Editing a minibinder against 3-oxoacyl-[acyl-carrier-protein] reductase

The target is a eukaryotic 3-oxoacyl-[acyl-carrier-protein] reductase.

Target sequence: MMRMKPDQWQDVIDTNLSSVFYASQARAHAATKVMGKQRRGRIINIASVVGITGNAGQANYSAAKAGVIGLTKTIAREWAARNITANAVAPGFIASDMTAAIDKKYEEAILKSIPLGRYGQPEEVAGLVRFLALDPAAAYITGQTYTIDGGMVMN

Starting binder sequence: MSSFFRIFVLVRPDDDDDDDDDILILINLPEGSFQVRIEGDTAFVYRPDEDGDPVLIDEVSFEEFLERYLPPEIRELIEAIVKELLQ

The predicted pose of the binder on its target:
Amino acid sequence: MMRMKPDQWQDVIDTNLSSVFYASQARAHAATKVMGKQRRGRIINIASVVGITGNAGQANYSAAKAGVIGLTKTIAREWAARNITANAVAPGFIASDMTAAIDKKYEEAILKSIPLGRYGQPEEVAGLVRFLALDPAAAYITGQTYTIDGGMVMN
Amino acid sequence: MSSFFRIFVLVRPDDDDDDDDDILILINLPEGSFQVRIEGDTAFVYRPDEDGDPVLIDEVSFEEFLERYLPPEIRELIEAIVKELLQ
């Protein structure tokens, strides 16, 4: 019975960290190469949360989301034959210690931009990531971006 | 402030055991300066050498990793994601 030894697995991971570190379409493939050799894997790209101080514009959030969408589609197309899915999560405003310290007037403007009228919770984003990463039902999902932003930006 | 990061979830095939799927979580930060491997409560931090090969530069608890290496605005999000994936 063939199995990868722990140090062989570590060597594969160390190589993939180098490739992913300089990510482009060609350079992201080292991590997906390991998954392709094993013919399974799930990639989740996450756009970072937009900062709430001085630069919380919709354009900044939209630009980050657009970049993640493009990258995700490219990866999904390249690796689908190897049974590797690639999806993305684009969080909106997520509660943190920084949102707890925000000026109330500025916070009121942020919350008005969110149809659900509240910040998302870190656990809400984590639940979506878990579904995409681990749930068997997610095996048929690839190339998709899931906006989780309380309705702040719609299509 | 405006950046994105990637989480790679590798479902490592466990040998022949059907209940032992290993989850390896890689977190890539948008700065070009380090990568992180999370295993259990431990974070392994790497930086590239001149040839681009990863060099282990730190091995700290996951909690120390959050405080030392992450911008404050994403700490709670990354913590929630990693805890959810590892439970």
């Amino acid at each position: 019975m063939m199995r990868m030894k722990p140090d062989q697995w570590q060597d594969v991971i160390d190589t993939n960290l180098s490739s992913v570190f300089y990510a482009s379409q060609a350079r992201a493939h080292a991590a997906t190469k390991v998954m392709g050799k094993q013919r399974r894997g799930r990639i989740i790209n996450i756009a970072s949360v937009v900062g709430i101080t001085g630069n919380a514009g919709q354009a900044n959030y939209s630009a980050a989301k657009a970049g993640v969408i493009g990258l995700t589609k490219t990866i999904a197309r390249e690796w689908a034959a190897r049974n590797i899915t690639a999806n993305a999560v684009a969080p909106g405003f997520i509660a943190s210690d920084m949102t707890a310290a925000i000026d109330k007037k500025y916070e009121e403007a942020i919350l008005k931009s969110i149809p659900l009228g509240r910040y998302g919770q870190p656990e809400e984003v984590a639940g979506l990531v878990r579904f995409l990463a681990l749930d068997p039902a997610a095996a048929y999902i690839t190339g998709q971006t899931y906006t989780i932003d309380g309705g702040m930006v719609m299509n | 402030m405006s950046s994105f990061f990637r989480i790679f979830v590798l479902v490592r095939p466990d040998d022949d055991d059907d209940d032992d799927d290993d989850i390896l979580i890689l977190i890539n930060l948008p700065e070009g300066s380090f990568q992180v491997r999370i295993e259990g409560d431990t974070a392994f931090v790497y930086r590239p050498d001149e040839d681009g090969d990863p060099v282990l530069i730190d091995e700290v608890s996951f909690e120390e990793f959050l405080e030392r290496y992450l911008p404050p605005e994403i700490r709670e999000l990354i913590e929630a994601i990693v805890k959810e994936l590892l439970q």

All structures and binding effects described here are computed rather than measured.

1. The D15->W/S33->L/E76->I/I81->V variant is set against the starting binder, and its predicted binding is indistinguishable. In the binder's second helix, I76 removes a negative charge beside target D97 but gives up a hydrogen bond to that residue's backbone, while V81 still meets target A126 and V129. In a binder loop, W15 loses the salt bridge to target R3. Gains and losses may cancel, and the starting binder remains the working design.

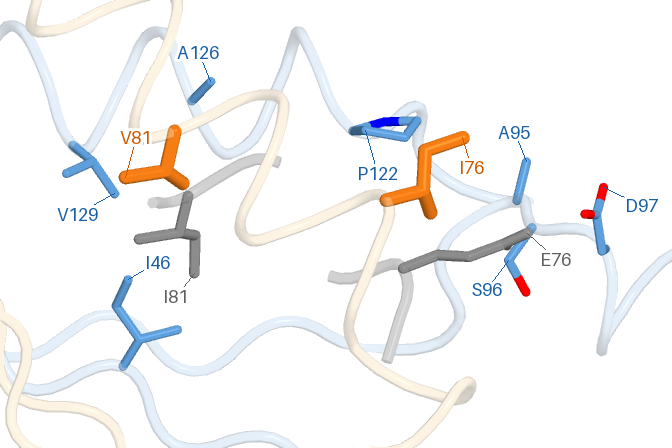
E76->I/I81->V near target D97, P122, A126 and V129, with old side chains gray, new ones orange and target residues blue. Here and below, any dashes link polar atoms that lie close in one sampled model; only those that persist from model to model count as bonds in the text.

2. Against the target, the R37->E/P48->I form is predicted to perform on a par with the working design. Binder R37 rests against target I13 and binder P48 against target F21, and neither replacement keeps a steady contact. These contacts from the third and fourth strands therefore seem dispensable, but the edits are not kept.

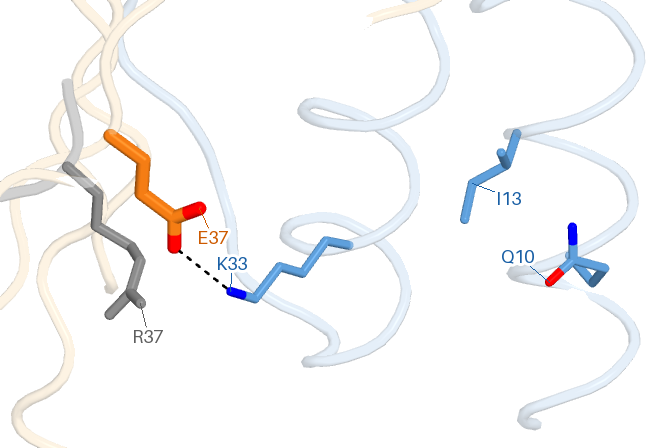
R37->E with target Q10, I13 and K33.

3. I23->Y/L85->N is predicted to render the binder far less potent at binding than the working design. L85, in the binder's second helix, lies against target V129, R130 and L134, whereas polar N85 keeps only R130. Binder Y23 merely grazes target L134, which the isoleucine covers. Uncovering this largely hydrophobic patch is a likely cause, though neither edit is tested alone.

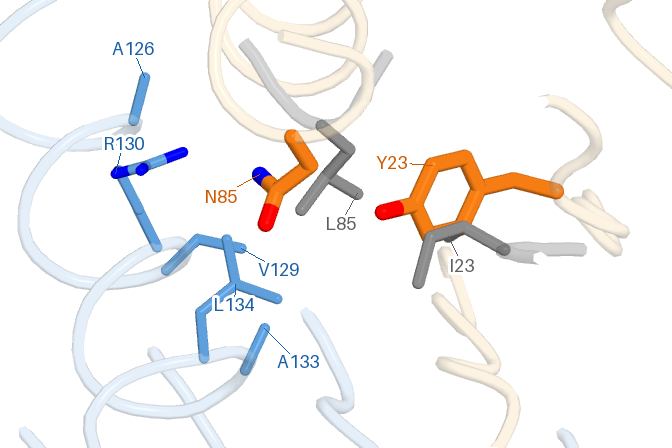
I23->Y/L85->N with target V129, R130 and L134.

4. Calculations indicate that I7->A/L24->S/E73->K/E76->F is neutral toward complex formation. The binder sits differently, with the backbone of A7 pairing with target I46 instead of I44. Small binder S24 loses target W9 and I13, K73 trades target M98 for V50, and F76 lies against target S96 and D97. Backbone pairing needs no large side chain, which may be why alanine is tolerated.

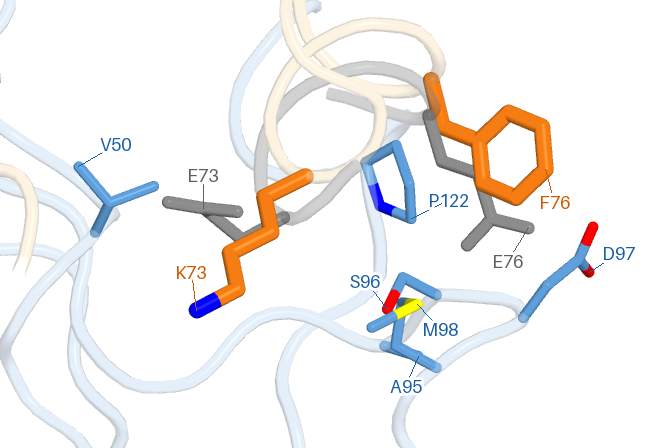
E73->K/E76->F with target V50, S96, D97 and M98.

5. The R6->V/Q35->Y/P54->N/L77->M variant is expected to keep the affinity of the working design. Binder positions 35 and 54 both move from target L17 to I13, and V6 pairs its backbone with target I46. Binder M77, still hydrophobic, holds target V125 and also reaches P91. One set of contacts seems to replace a comparable one, and nothing is carried forward.

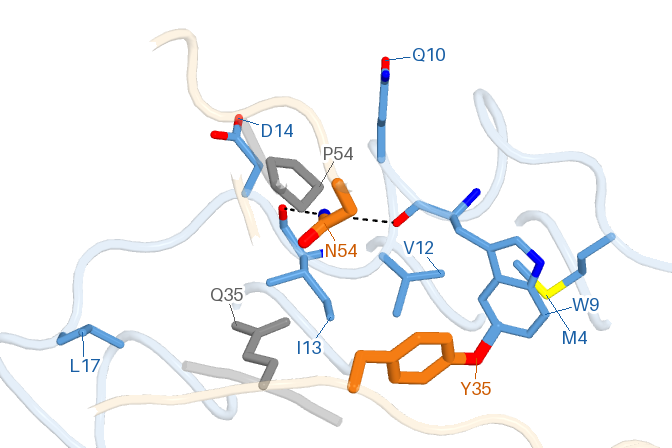
Q35->Y/P54->N with target I13 and L17.

6. With I7->Y/V9->M/G52->A/E84->R, the modelled complex stays about as strong as before. In a different pose, binder positions 7 and 9 lose their backbone pairing, while Y7 hydrogen-bonds to target N45 and M9 meets target R27 and I43. Binder R84 replaces a salt bridge to target R130 with a like charge. The new side-chain contacts may offset these costs.

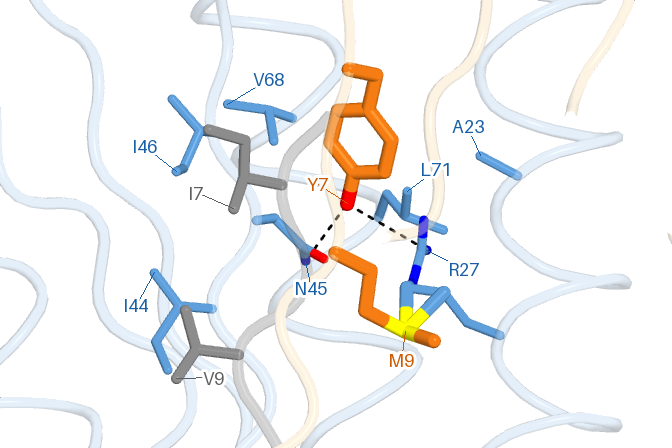
I7->Y/V9->M with target R27, I44 and N45, the old binder laid onto the new pose.

7. Set against the working design, the I7->S/R12->Q variant shows no clear difference in computed binding. Binder S7 pairs its backbone with target I46, as alanine does in variant 4, again suggesting that the isoleucine side chain is not essential. Binder Q12 leaves target W9 and only brushes V34, M35 and Q38. The working design is still the starting binder.

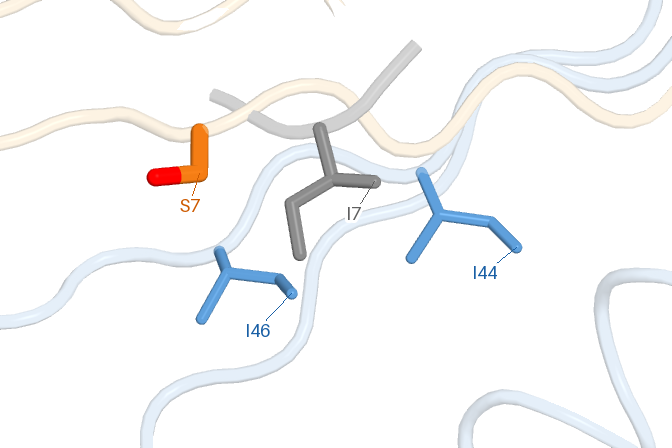
I7->S with target I44 and I46.

8. The F8->R/D15->P/D53->E/E84->A form is predicted to perform better against the target than the working design. Binder F8 makes nonpolar contact with target V20 and I43; R8, with its long stem and polar tip, keeps I43 and adds hydrogen bonds to target N45 and the N16 backbone. The first strand slides by two residues, pairing binder I7 with target I46 and binder V9 with target I44. Binder P15 and A84 give up salt bridges to target R3 and R130, though the A84 backbone hydrogen-bonds to R130, and E53 hardly engages the target. The arginine and the new register are plausible causes, but no edit is isolated. All four enter the working design.

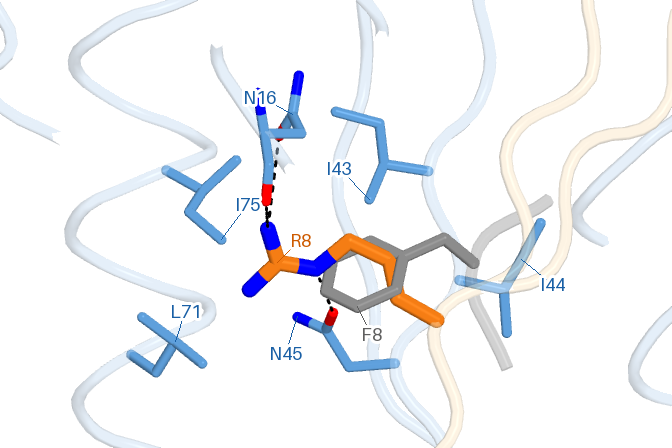
F8->R with target N16, I43 and N45, the old binder laid onto the new pose.

9. I7->P/L24->Y/E73->H/L85->E is expected to make the binder far less potent at binding than the new working design. Proline lacks the amide hydrogen used in strand pairing, and binder P7 loses its hold on target I46. Charged binder E85 leaves target R130 and L134 for Y106. In the altered pose, binder Y24 pairs with target R42 and binder H73 meets target I46. Disruption of either the strand or the helix could explain the large drop.

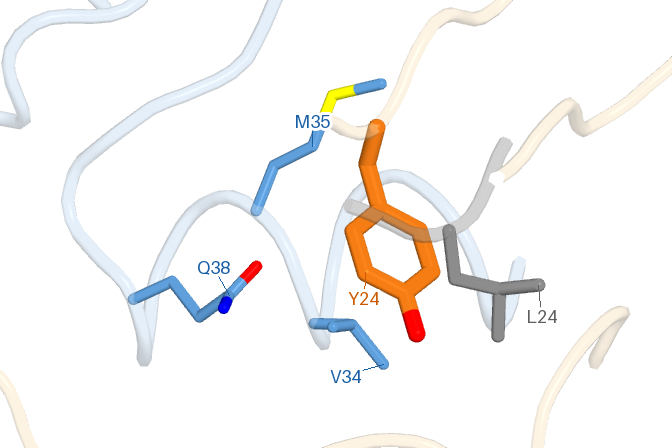
L24->Y with target V34, M35 and Q38, the old binder laid onto the new pose.

10. Calculations indicate that S3->E/F5->R/I7->L/L26->Y disfavors complex formation. Binder F5 sits against target S48 and V49, whereas R5 only skims that strand, and E3 finds no lasting partner. Binder L7 preserves the contacts with target I46, and Y26 moves from target L17 to H29. Losing the aromatic ring may matter, although the shift also costs binder R8 its bond to target N16.

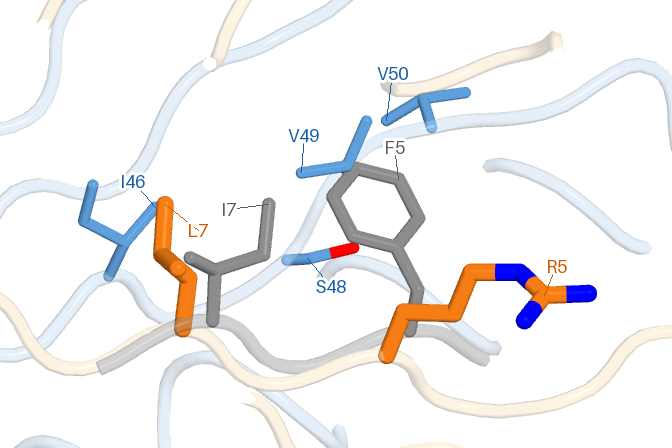
F5->R/I7->L with target I46, S48 and V49.

11. The D21->I/E76->R variant is predicted to gain affinity for the target. Binder I21 sets a hydrophobic side chain against target L134, which the aspartate scarcely reaches. Binder R76 removes the like-charge pairing with target D97 and lies along S96, D97 and P122, while neighbouring binder R75 gains a salt bridge to D97. Both edits suit the local chemistry, so either may contribute, and both join the working design.

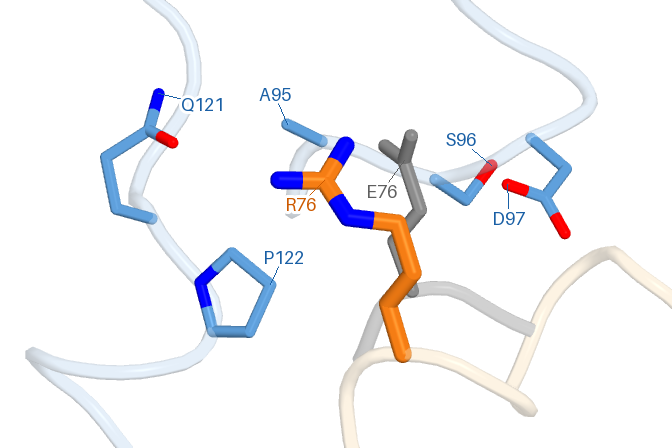
E76->R with target S96, D97 and P122.

12. Owing to S3->F/L10->F/V11->E/R37->N, the modelled complex weakens greatly. Binder S3 and V11 hold the two ends of the first strand through backbone bonds to target V50 and R42, and L10 touches target M35. In the variant, the pose changes and none of the edited residues has a steady contact. A charge beside target A133, where valine fits, or the added aromatic bulk may dislodge the strand.

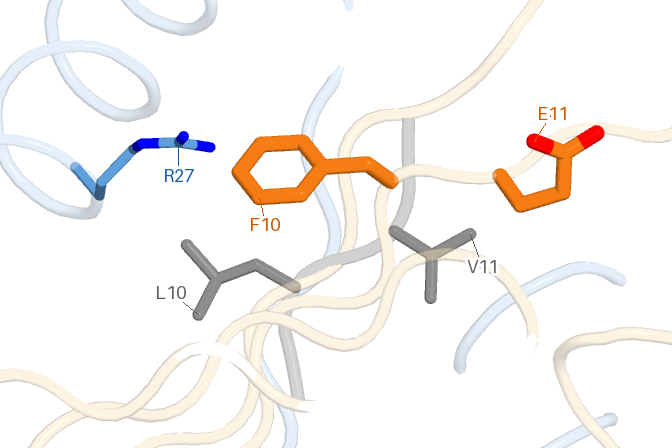
L10->F/V11->E with target R27, the old binder laid onto the new pose.

13. The I21->V/G52->S/E73->N/R75->I variant is compared with the working design, and its predicted binding is much the same. Shorter binder V21 nearly loses target L134, I75 loses the salt bridge to target D97, and N73 keeps target M98 but not V50. Binder position 52 stays out of contact. The contacts do not explain why these losses cost so little, and the working design stands.

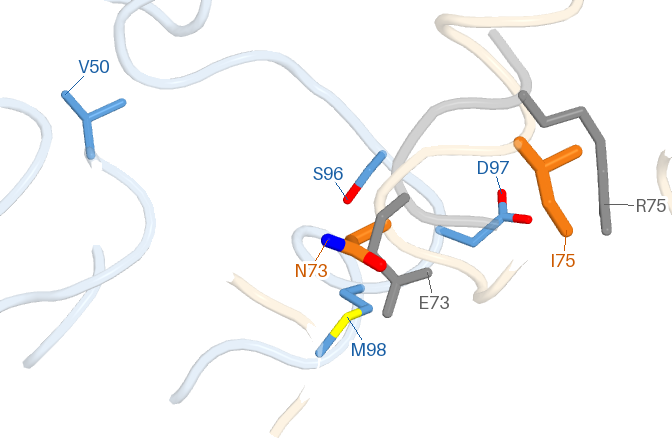
E73->N/R75->I with target V50, D97 and M98.

14. Against the target, the R12->E/R37->E form is computed to perform worse than the working design. Binder position 12 only brushes the region around target Q38 and R40 with either side chain, and position 37 has no steady contact in either form. These contacts do not account for the decline, though two charge reversals make an already acidic binder more negative.

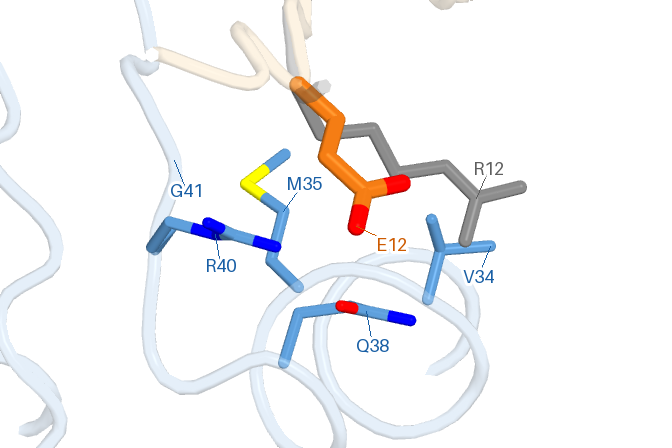
R12->E with target V34, Q38 and R40.

15. S3->N/R6->F is predicted to leave the binder about as potent at binding as the working design. Binder N3 keeps the backbone pairing with target V50 and adds a hydrogen bond to it. F6 nestles among target F21, S24, N45 and L71, whereas the arginine makes only glancing contacts. Binder S2 loses target V49 and N60, however, which may cancel the gains. Neither edit is kept.

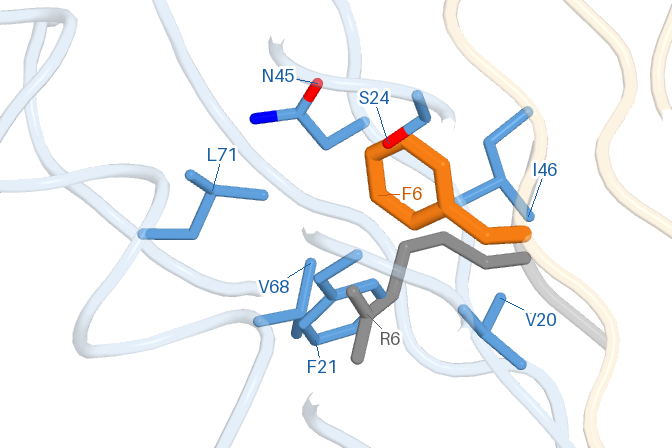
R6->F with target F21, S24, N45 and L71.

16. Calculations indicate that S3->N/R37->E neither favors nor disfavors complex formation. Binder N3 again pairs with target V50, and E37 forms a salt bridge to target R27 without a net benefit. Since R37->E is tolerated here and in variant 2, the decline in variant 14 probably involves R12->E, alone or in combination.

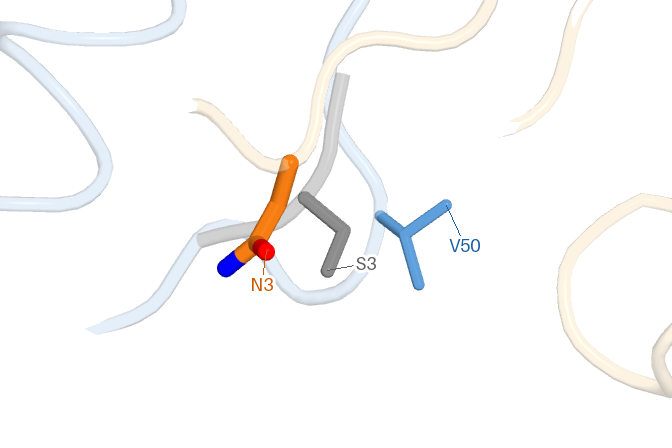
S3->N with target V50.

17. The S2->N/L10->V/N28->I/D51->K variant is expected to retain the affinity of the working design. Binder N2 exchanges contacts with target V49, V50, G51 and N60 for a hydrogen bond to the target T53 backbone. As the pose shifts, binder V10 moves from target M35 to F21, I28 meets target I13, and K51 stays free. The new hydrophobic contacts may compensate, and the edits are not adopted.

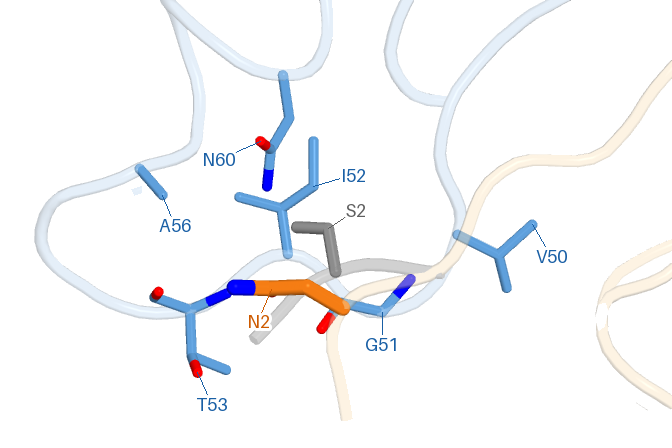
S2->N with target V50, G51, T53 and N60, the old binder laid onto the new pose.

The best design overall is variant 11, which carries F8->R/D15->P/D21->I/D53->E/E76->R/E84->A and is predicted to bind far better than the starting binder.

Final sequence: MSSFFRIRVLVRPDPDDDDDIDILILINLPEGSFQVRIEGDTAFVYRPDEDGEPVLIDEVSFEEFLERYLPPEIRRLIEAIVKALLQ

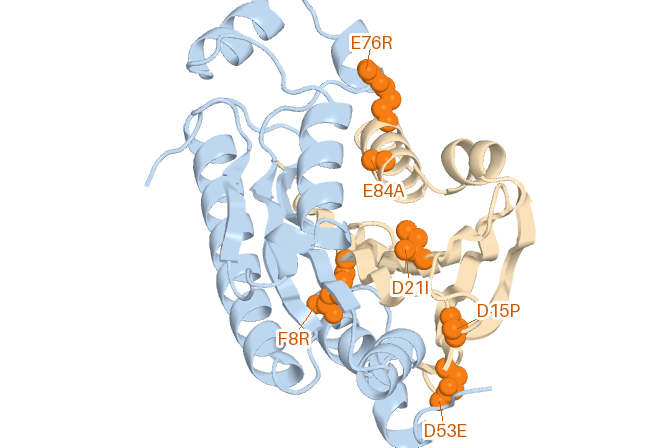
The whole final complex, with the target pale blue, the binder pale orange and side chains that differ from the start as orange spheres.

The predictions favor a binder whose first strand pairs along the target's strand, with binder S3, F5, I7, V9 and V11 bonding backbone to backbone with target V50, S48, I46, I44 and R42. Binder position 3 accepts a small polar residue, and position 7 tolerates varied side chains in the starting design. The favored strand has an aromatic residue at 5, an arginine at 8 that reaches target N45, and a small hydrophobic residue at 11 against target A133.

Beside the strand, the predictions favor hydrophobic binder residues at 77, 81 and 85 over target V125, A126, V129 and L134, with binder I21 adding cover at L134. Near target D97 they favor a positive binder residue at 76, although the salt bridge from binder R75 appears dispensable.

The predictions argue against proline at binder position 7, charge at 5 or 11, an acidic or aromatic residue at 3, glutamate at 12, and a polar or charged residue at 85. Each of these preferences is inferred from variants carrying several edits at once.